User: How can one small protein satisfy a surface that is greasy in one place and strongly charged in another? The target is a RusA family crossover junction endodeoxyribonuclease from Cryobacterium fucosi. Its site combines exposed strands and an aromatic side chain with a cluster of arginines, and an acidic residue sits nearby. The binder is an 89-residue minibinder, which meets it with a loop and its long last helix.
Target sequence: MREVQSAGQVIPNSPPVEGVTVVLWDHVFTVFVPGEPGPQGSKIGFSKIGTTKVQMVEASKKVKPWRLAIVATCTGLVNAPIDDPVRIRRLYLFDRPKTVTREFPIGNEGDIDKLDRATFDGLVMAGVLRDDRLVVAGSHMKRYVTAGQKPGAWLRIEILPF
Starting binder, the first parent sequence: MNEEKKEKIIELIDEQVEELEEKKEETEDESKKKLYQAMIEAADDPQFRENGSGNIIVFKTNDDENFEEDMLEEGKVFFKLIDKIKEVQ

Folding the sequences together gives this model.
């Protein structure tokens, strides 16, 4: 039997080779996206004086650069957007502010579910996923970097059997 | 980049691969063995050796039992390698 090819030849949304059950570990990769993770989904409403229209704007200025970092890193990792259910594991790494001594980033780094929203949207924008509804499982964690680590996110994306 | 720098960079990558091979042989944890093998394969990739990956680190993994701990502990090996390569350049 011919093996499923490297990431450039492995098409994650391809059906399995005839006579072979889906081999999950052949359709999995880990990537590091450098940058400052930013939360998505917090909106601030305001209206201009003299109007009744409410305009909604993104509350965090970090979300657009974060999604663009995902696009810059992840564009071209797959030949076509994944259109199968996936498990995604996320490790978000933040620089520790000089005055912060606590173990976990619970300050203005953003709620972990909003970091996920930005990250999944970035993966769709990068052409890794067809749609973020495909994310059916996973894990996530926020941590400060330690010696030898860089801020960003470790992402493990695994295609699940359907 | 000149030939001397290319040779130095290849030496740094080869040293990292040898360290990963030693870690793979020393551990009894089957999940860690698979992780080290995936990292070795990423470092041996001709595109990585020719171009260096800069800040982009991609490898195939076969086991995700301890993903967060594994990346915290072992994922930084590529950051160390990339920093050494930058010092040569």
């Amino acid at each position: 039997m011919r093996e499923v090819q490297s990431a450039g030849q492995v098409i994650p949304n391809s059906p399995p080779v005839e006579g072979v059950t889906v081999v999950l570990w052949d359709h999995v990769f880990t990537v590091f996206v450098p940058g400052e993770p930013g939360p998505q989904g917090s909106k601030i409403g305001f209206s201009k004086i003299g109007t009744t229209k409410v305009q909604m704007v993104e509350a965090s200025k970090k979300v657009k650069p974060w999604r663009l970092a995902i696009v810059a890193t992840c564009t071209g990792l797959v030949n076509a957007p994944i259109d199968d259910p996936v498990r995604i594991r996320r490790l978000y790494l933040f620089d520790r502010p000089k005055t912060v001594t606590r173990e976990f980033p619970i300050g203005n780094e953003g709620d972990i579910d909003k970091l996920d929203r930005a990250t999944f949207d970035g993966l769709v924008m990068a052409g890794v996923l067809r749609d973020d509804r495909l994310v059916v499982a996973g894990s996530h964690m926020k941590r400060y970097v330690t010696a030898g680590q860089k801020p960003g996110a470790w992402l493990r994306i695994e295609i699940l059997p359907f | 980049m000149n030939e001397e720098k290319k040779e130095k960079i290849i030496e740094l990558i080869d040293e990292q691969v040898e360290e990963l091979e030693e870690k793979k042989e020393e551990t009894e944890d089957e999940s860690k063995k698979k992780l080290y093998q995936a990292m070795i394969e990423a470092a041996d990739d001709p595109q990585f050796r020719e171009n260096g990956s800069g800040n982009i680190i991609v490898f195939k993994t076969n086991d995700d039992e301890n993903f967060e701990e594994d990346m915290l502990e072992e994922g930084k090996v590529f950051f160390k390698l990339i920093d050494k390569i930058k010092e040569v350049q």

Advisor: Oily side chains can cover the aromatic patch, while acids can pair with the arginines, provided they avoid the target's own acid. The structures and binding effects discussed here are all computed, and none is an experimental finding.

User: Round 1 is the replacement G75→Y. Binder G75 is on the last helix and only grazes target W154. What does a large aromatic do there?

Advisor: It ranks far lower than the parent sequence, which stays. The model no longer settles on a clear placement for the binder, so there are no new contacts to read. Glycine has no side chain, and tyrosine's bulk may simply not fit so close to the target.

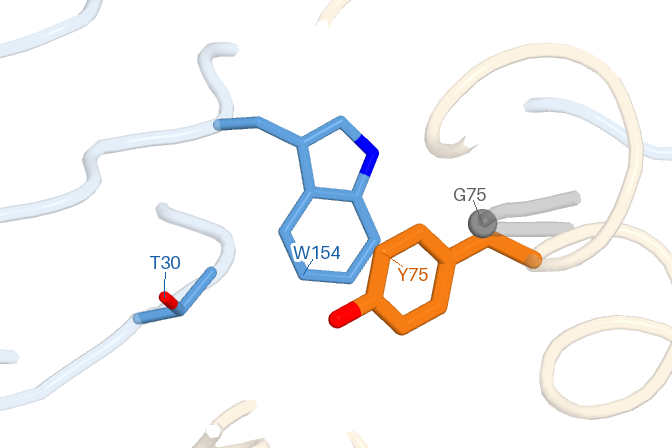
G75→Y on the binder, with the old side chain in gray, the new one in orange and target residues T30 and W154 in blue. Throughout, dashed lines are the polar contacts of just the one model drawn; the discussion ignores those that don't recur across predictions.

User: Round 2 tries M71→Y, one helical turn earlier. M71 lies against target W154. Would a ring stack better?

Advisor: The predicted effect is strongly negative, and the parent sequence is kept. Again the binder has no reliable modelled position. Tyrosine is bulkier and more rigid than methionine, which may be too much for this spot.

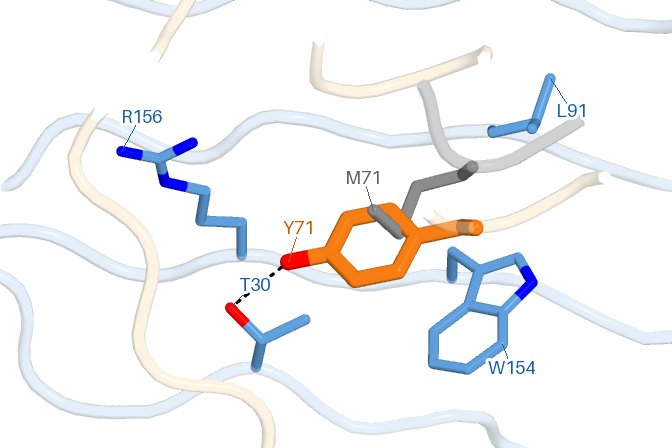
M71→Y on the binder, with target residues T30, L91, W154 and R156.

User: Round 3 pairs two loop replacements, I56→S and D64→Q. I56 rests on target T73. D64 forms salt bridges with target R89 and R156, though it also sits near E158, another negative charge. Are neutral polar groups enough?

Advisor: This pair is a poorer predicted binder, so the parent sequence stands. S56 hydrogen-bonds to the backbone of target F32, and Q64 to R156. The binder shifts, with K60 and N62 gaining contacts around target H27. The likely cost is lost oily contact and lost charge pairing, but the pair cannot be separated.

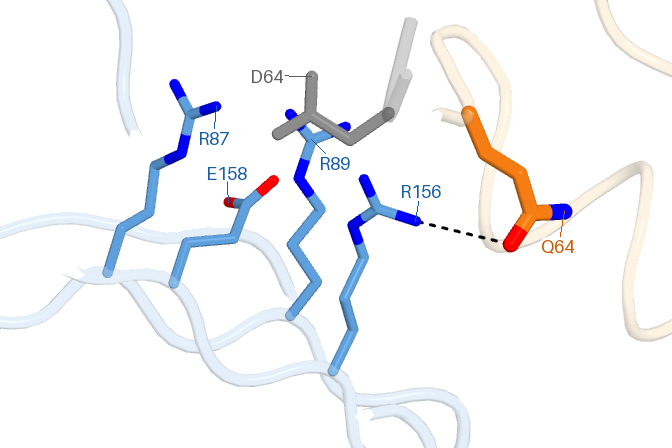
D64→Q on the binder, with target residues R87, R89, R156 and E158.

User: Round 4 is E68→T on the last helix. E68 hydrogen-bonds to target S139 and lies against M141. Can a shorter, uncharged side chain replace it?

Advisor: Predicted affinity is much lower, and the parent sequence remains. No dependable arrangement of the complex emerges. Threonine lacks glutamate's reach and its negative charge, and either loss could matter.

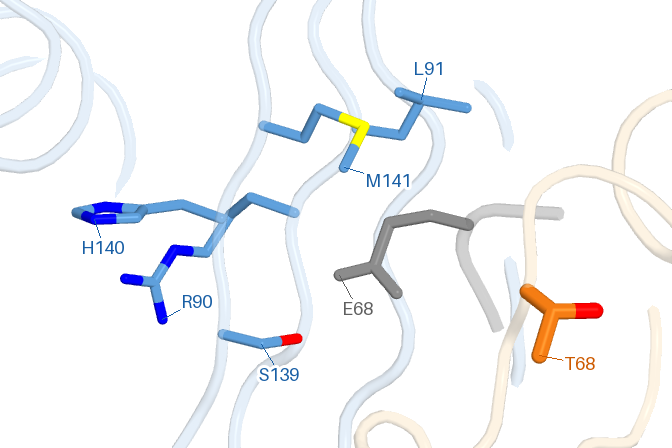
E68→T on the binder, laid onto the earlier design's pose, with target residues R90, L91, S139, H140 and M141.

User: Round 5 is F67→I. F67 covers a broad patch of the target: R89, R90, W154, L155 and R156. Isoleucine is still oily, so does it serve?

Advisor: It is predicted to impair binding severely, so F67 stays in the parent sequence. The model loses its grip on where the binder sits. Isoleucine keeps the oiliness but not the flat aromatic ring, which probably suits a patch of tryptophan and arginines.

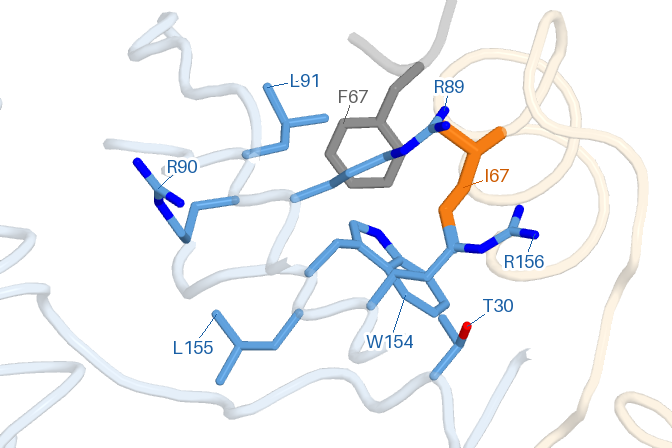
F67→I on the binder, with target residues T30, R89, R90, L91, W154, L155 and R156.

User: Round 6 combines K34→E with M71→V. K34, on the second helix, has no steady contact with the target; M71 lies against W154. What does the pair do?

Advisor: The pair ranks higher and becomes the new parent sequence. E34 still has no steady target contact, and V71 still rests on W154. The binder shifts: E68 gains a salt bridge with target R143 but loses its bond to S139, L72 trades R143 for Q149, and F67 leaves L155. A smaller oily side chain may suit position 71, though the credit cannot be divided between the two changes.

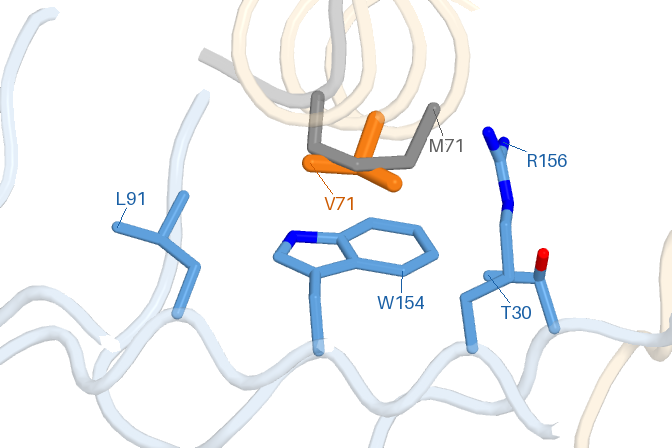
M71→V on the binder, with target residues T30, L91, W154 and R156.

User: Round 7 is E74→I. E74, on the last helix, has a salt bridge with target R156. Is that charge worth more than an oily side chain?

Advisor: Here the isoleucine is a better predicted binder, and it joins the parent sequence. I74 gives up the salt bridge and lies against target W154 instead. Oily contact with that aromatic probably outweighs the lost charge pair.

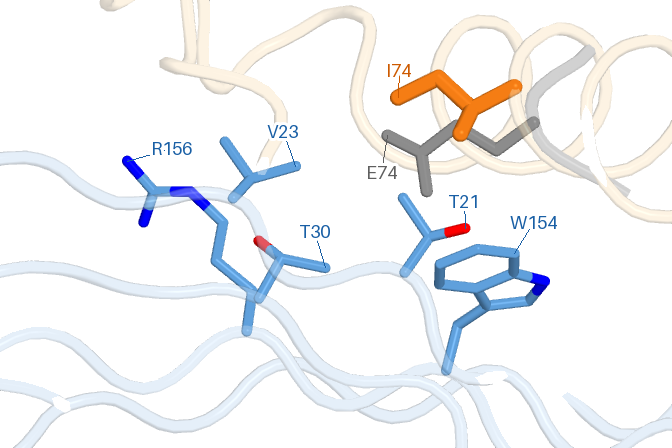
E74→I on the binder, with target residues T21, V23, T30, W154 and R156.

User: Round 8 returns to the loop with D64→T alone. D64 still bridges target R89 and R156. What happens without its charge?

Advisor: The predicted effect is close to neutral, so the parent sequence is unchanged. T64 makes only slight contact with R89, R156 and E158. Threonine remains polar, which may help it sit among charged neighbors, but the contacts do not fully explain why losing two salt bridges costs so little.

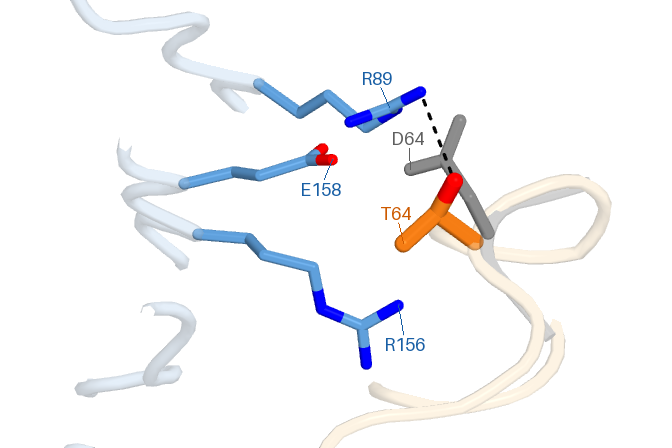
D64→T on the binder, with target residues R89, R156 and E158.

User: Round 9 is K60→Q, also in the loop. K60 sits near target R156, positive beside positive. Does removing the charge help?

Advisor: It ranks about level with the parent sequence, which is retained. Q60 lies against target V22 and L24, pairs with V23 backbone to backbone, and hydrogen-bonds to R156. Meanwhile D64 loses R89, and D63 comes near E158, negative beside negative. The gains and losses may roughly cancel.

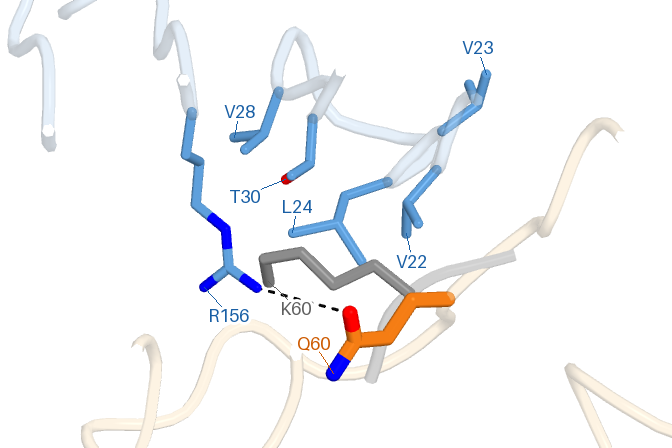
K60→Q on the binder, with target residues V22, V23, L24, V28, T30 and R156.

User: Round 10 is K86→M, near the end of the last helix. K86 has a salt bridge with target E18. What follows when an uncharged side chain takes its place?

Advisor: Predicted affinity is higher, and M86 enters the parent sequence. M86 itself has no steady target contact. The binder shifts, however: I56 now meets target T73, V58 meets F29, and F59 pairs with T30 through the backbones. Those loop contacts may account for the gain; nothing at position 86 explains it directly.

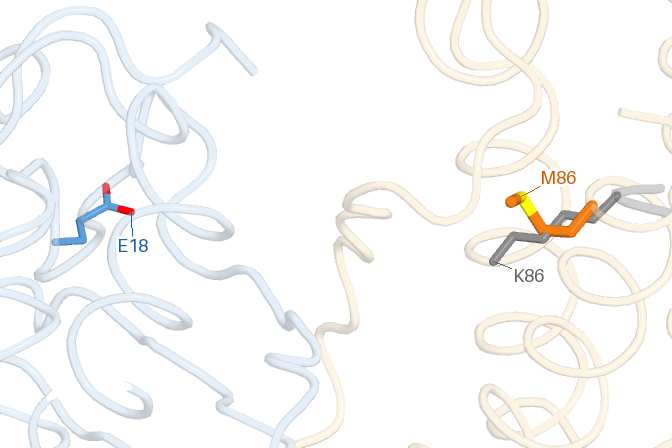
K86→M on the binder, with target residue E18.

User: Round 11 is D63→P. D63, in the loop, only brushes target R156. Could a rigid proline suit it?

Advisor: Proline is predicted to impair binding, so the parent sequence keeps D63. P63 does touch target V28 and E158, but the contacts of I56 with T73, V58 with F29 and F59 with T30 all disappear. Proline's rigidity may disturb the loop's fit.

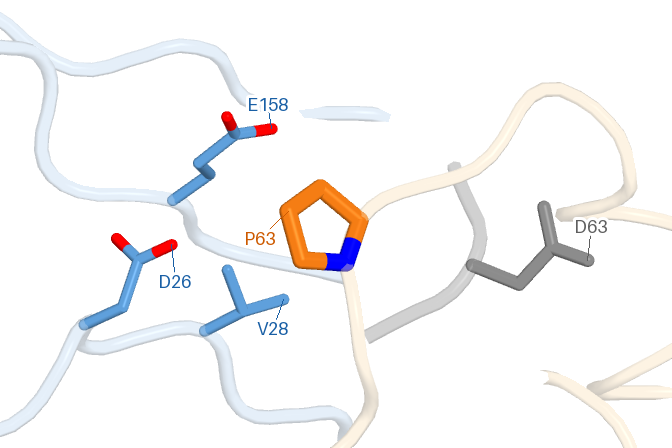
D63→P on the binder, with target residues D26, V28 and E158.

User: Round 12 is K60→P. In the current parent sequence K60 forms a salt bridge with target D26. How does proline fare here?

Advisor: It ranks lower, and K60 is kept. P60 barely meets target V28, the binder shifts, and the same three loop contacts at I56, V58 and F59 vanish. Since the uncharged Q60 was neutral on an earlier parent sequence, proline's rigidity is a likelier culprit than lost charge alone.

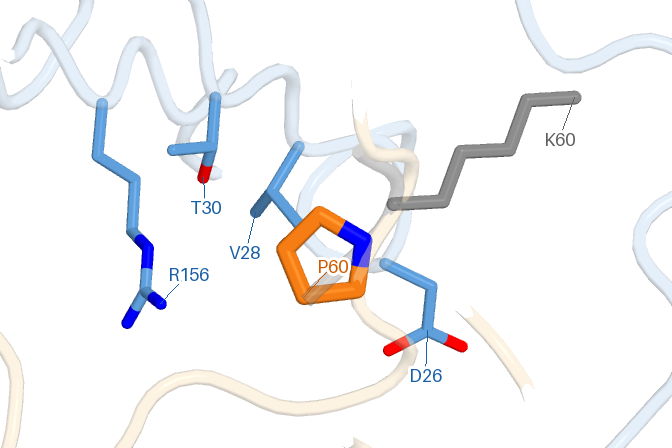
K60→P on the binder, with target residues D26, V28, T30 and R156.

User: Round 13 joins T61→S in the loop with F79→N on the last helix. T61 hydrogen-bonds to target T30, and F79 covers F32, Q149, K150 and W154. Can smaller polar side chains do both jobs?

Advisor: The predicted effect is strongly negative, and neither replacement is adopted. S61 finds no steady partner. N79 hydrogen-bonds to the backbone of target G148 and touches K150, but no longer covers F32 or W154. The binder shifts, and the loop contacts of I56, V58 and F59 are lost. Losing the large aromatic is a plausible cause, though the two changes came together.

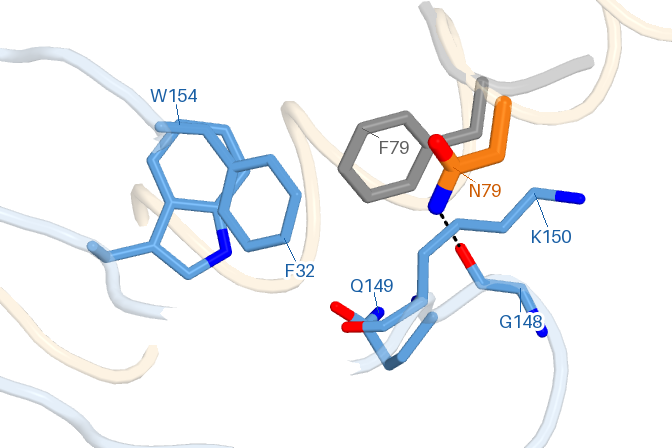
F79→N on the binder, with target residues F32, G148, Q149, K150 and W154.

User: Round 14 is D64→V. D64 touches and bridges target R89 and R156, with E158 nearby. Does an oily side chain work here?

Advisor: Valine is a poorer predicted binder, so D64 remains. V64 touches only R89, both salt bridges go, and the shifted loop loses the I56, V58 and F59 contacts. An oily side chain probably suits this charged neighborhood less well than a polar one.

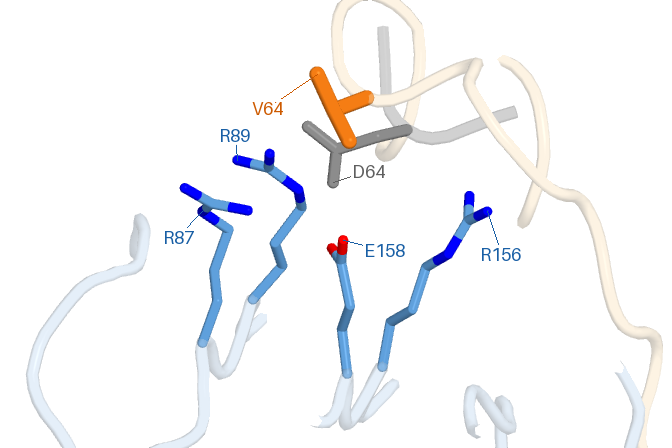
D64→V on the binder, with target residues R87, R89, R156 and E158.

User: Round 15 makes K60→P and T61→S together. K60 bridges target D26, and T61 hydrogen-bonds to T30. What does the combination do?

Advisor: It ranks far lower, and the parent sequence holds. P60 and S61 only skim target H27, the binder shifts, and the I56, V58 and F59 contacts go. P60 alone gave a smaller drop, so S61 appears to add harm in this setting, perhaps because serine is smaller than threonine.

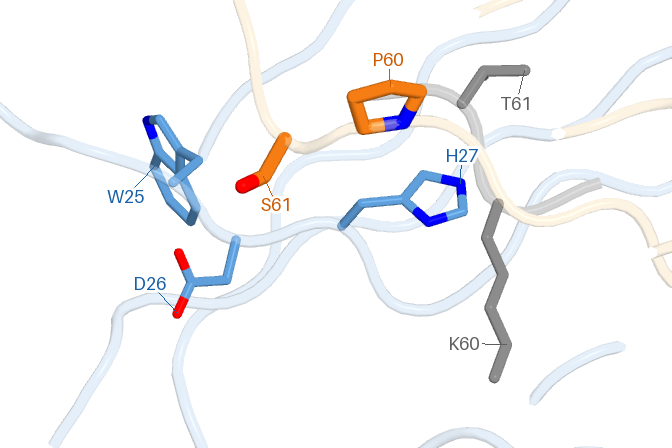
K60→P and T61→S, with the old binder laid onto the new pose and target residues W25, D26 and H27.

User: Round 16 is G75→F. G75 just grazes target G148, Q149 and W154. Does an aromatic without tyrosine's hydroxyl behave differently?

Advisor: Predicted affinity falls heavily, and G75 is retained. The model again finds no trustworthy placement. Because phenylalanine lacks the hydroxyl, size looks like the shared problem.

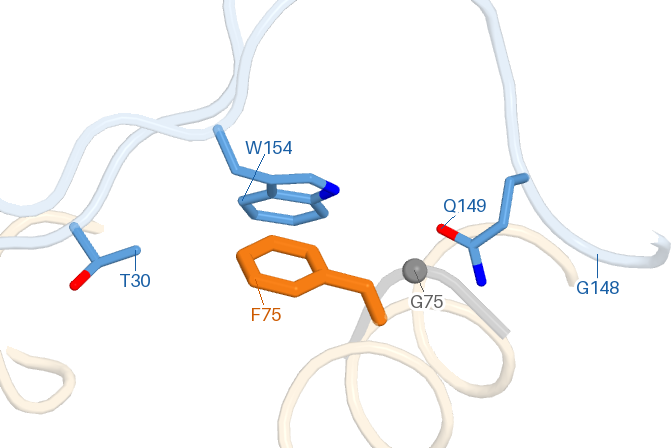
G75→F on the binder, laid onto the earlier design's pose, with target residues T30, G148, Q149 and W154.

User: Round 17 is F67→L. F67 now covers target R89, R90, L91, W154 and R156. Is leucine's different shape a workable substitute?

Advisor: Leucine is predicted to impair binding badly, so the parent sequence keeps F67. The binder's position becomes uncertain. Like isoleucine, leucine is oily but has no aromatic ring.

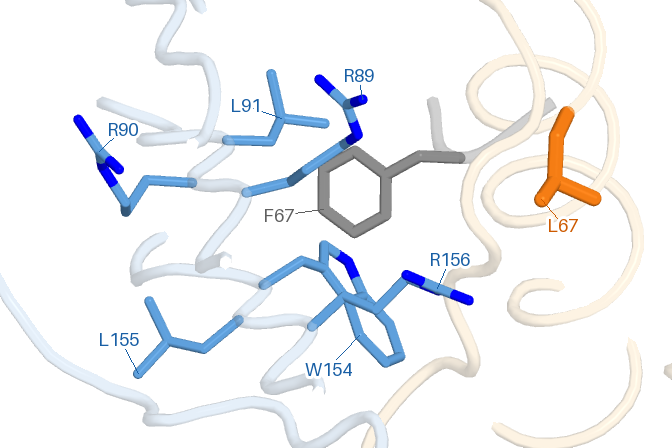
F67→L on the binder, laid onto the earlier design's pose, with target residues R89, R90, L91, W154, L155 and R156.

User: Round 18 is V71→Q. V71 rests on target W154. Can a longer, polar side chain hold that contact?

Advisor: It does hold it, yet it ranks far lower, and V71 stays. Q71 still lies against W154, but the binder shifts and the I56, V58 and F59 contacts disappear. A polar amide is probably a poor match for an aromatic surface.

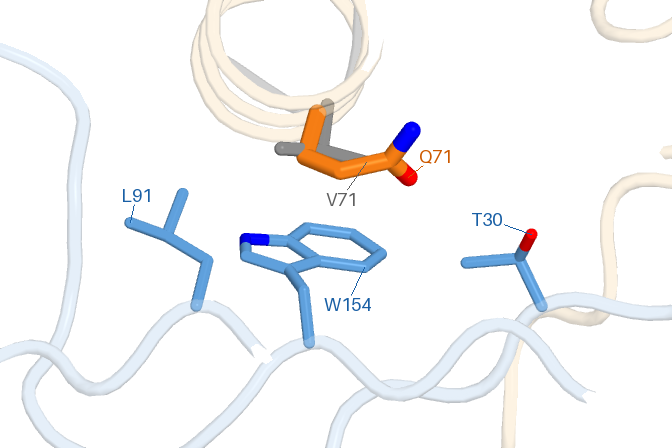
V71→Q on the binder, with target residues T30, L91 and W154.

User: Which design is best overall, then?

Advisor: The parent sequence after K86→M, which carries K34→E, M71→V, E74→I and K86→M. It ranks far higher than the starting binder, and its modelled interface is confident.
Best design: MNEEKKEKIIELIDEQVEELEEKKEETEDESKKELYQAMIEAADDPQFRENGSGNIIVFKTNDDENFEEDVLEIGKVFFKLIDKIMEVQ

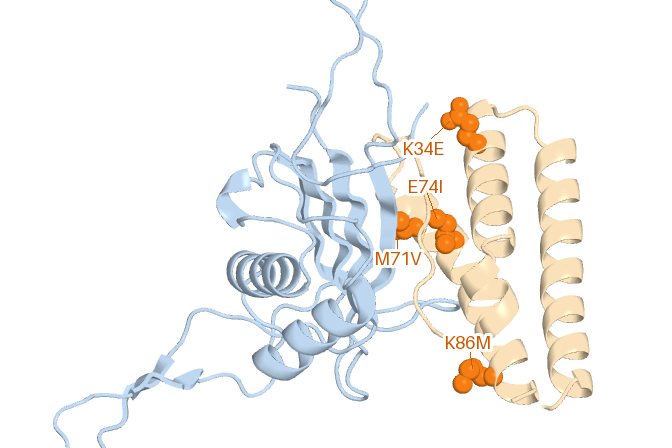
The whole complex, with the target in pale blue, the binder in pale orange and the side chains that differ from the start as orange spheres.

User: So what does this target want from a binder?

Advisor: The predictions favor a last helix that sets an oily, aromatic face against target W154. F67 should stay aromatic, since both branched oily substitutes fail badly. Position 71 favors a modest oily side chain: valine does well alongside K34→E, while tyrosine and glutamine do poorly. Isoleucine suits position 74, and G75 should stay small. F79 probably needs its broad aromatic surface, although its only test also changed T61.

For charge, E68 is worth keeping; in the best model it pairs with target R143. D64 pairs with R89 and R156, but threonine is nearly equivalent there, so a polar side chain may suffice; valine is disfavored. D83 also bridges K150, though no round tests it.

In the loop, the predictions favor keeping I56, V58 and F59 in contact with T73, F29 and T30, and avoiding proline at positions 60 and 63. Keeping T61 looks prudent, but serine was tried only in combinations. The benefit of M86 is predicted without a clear contact to explain it, so it is weak grounds for a general rule.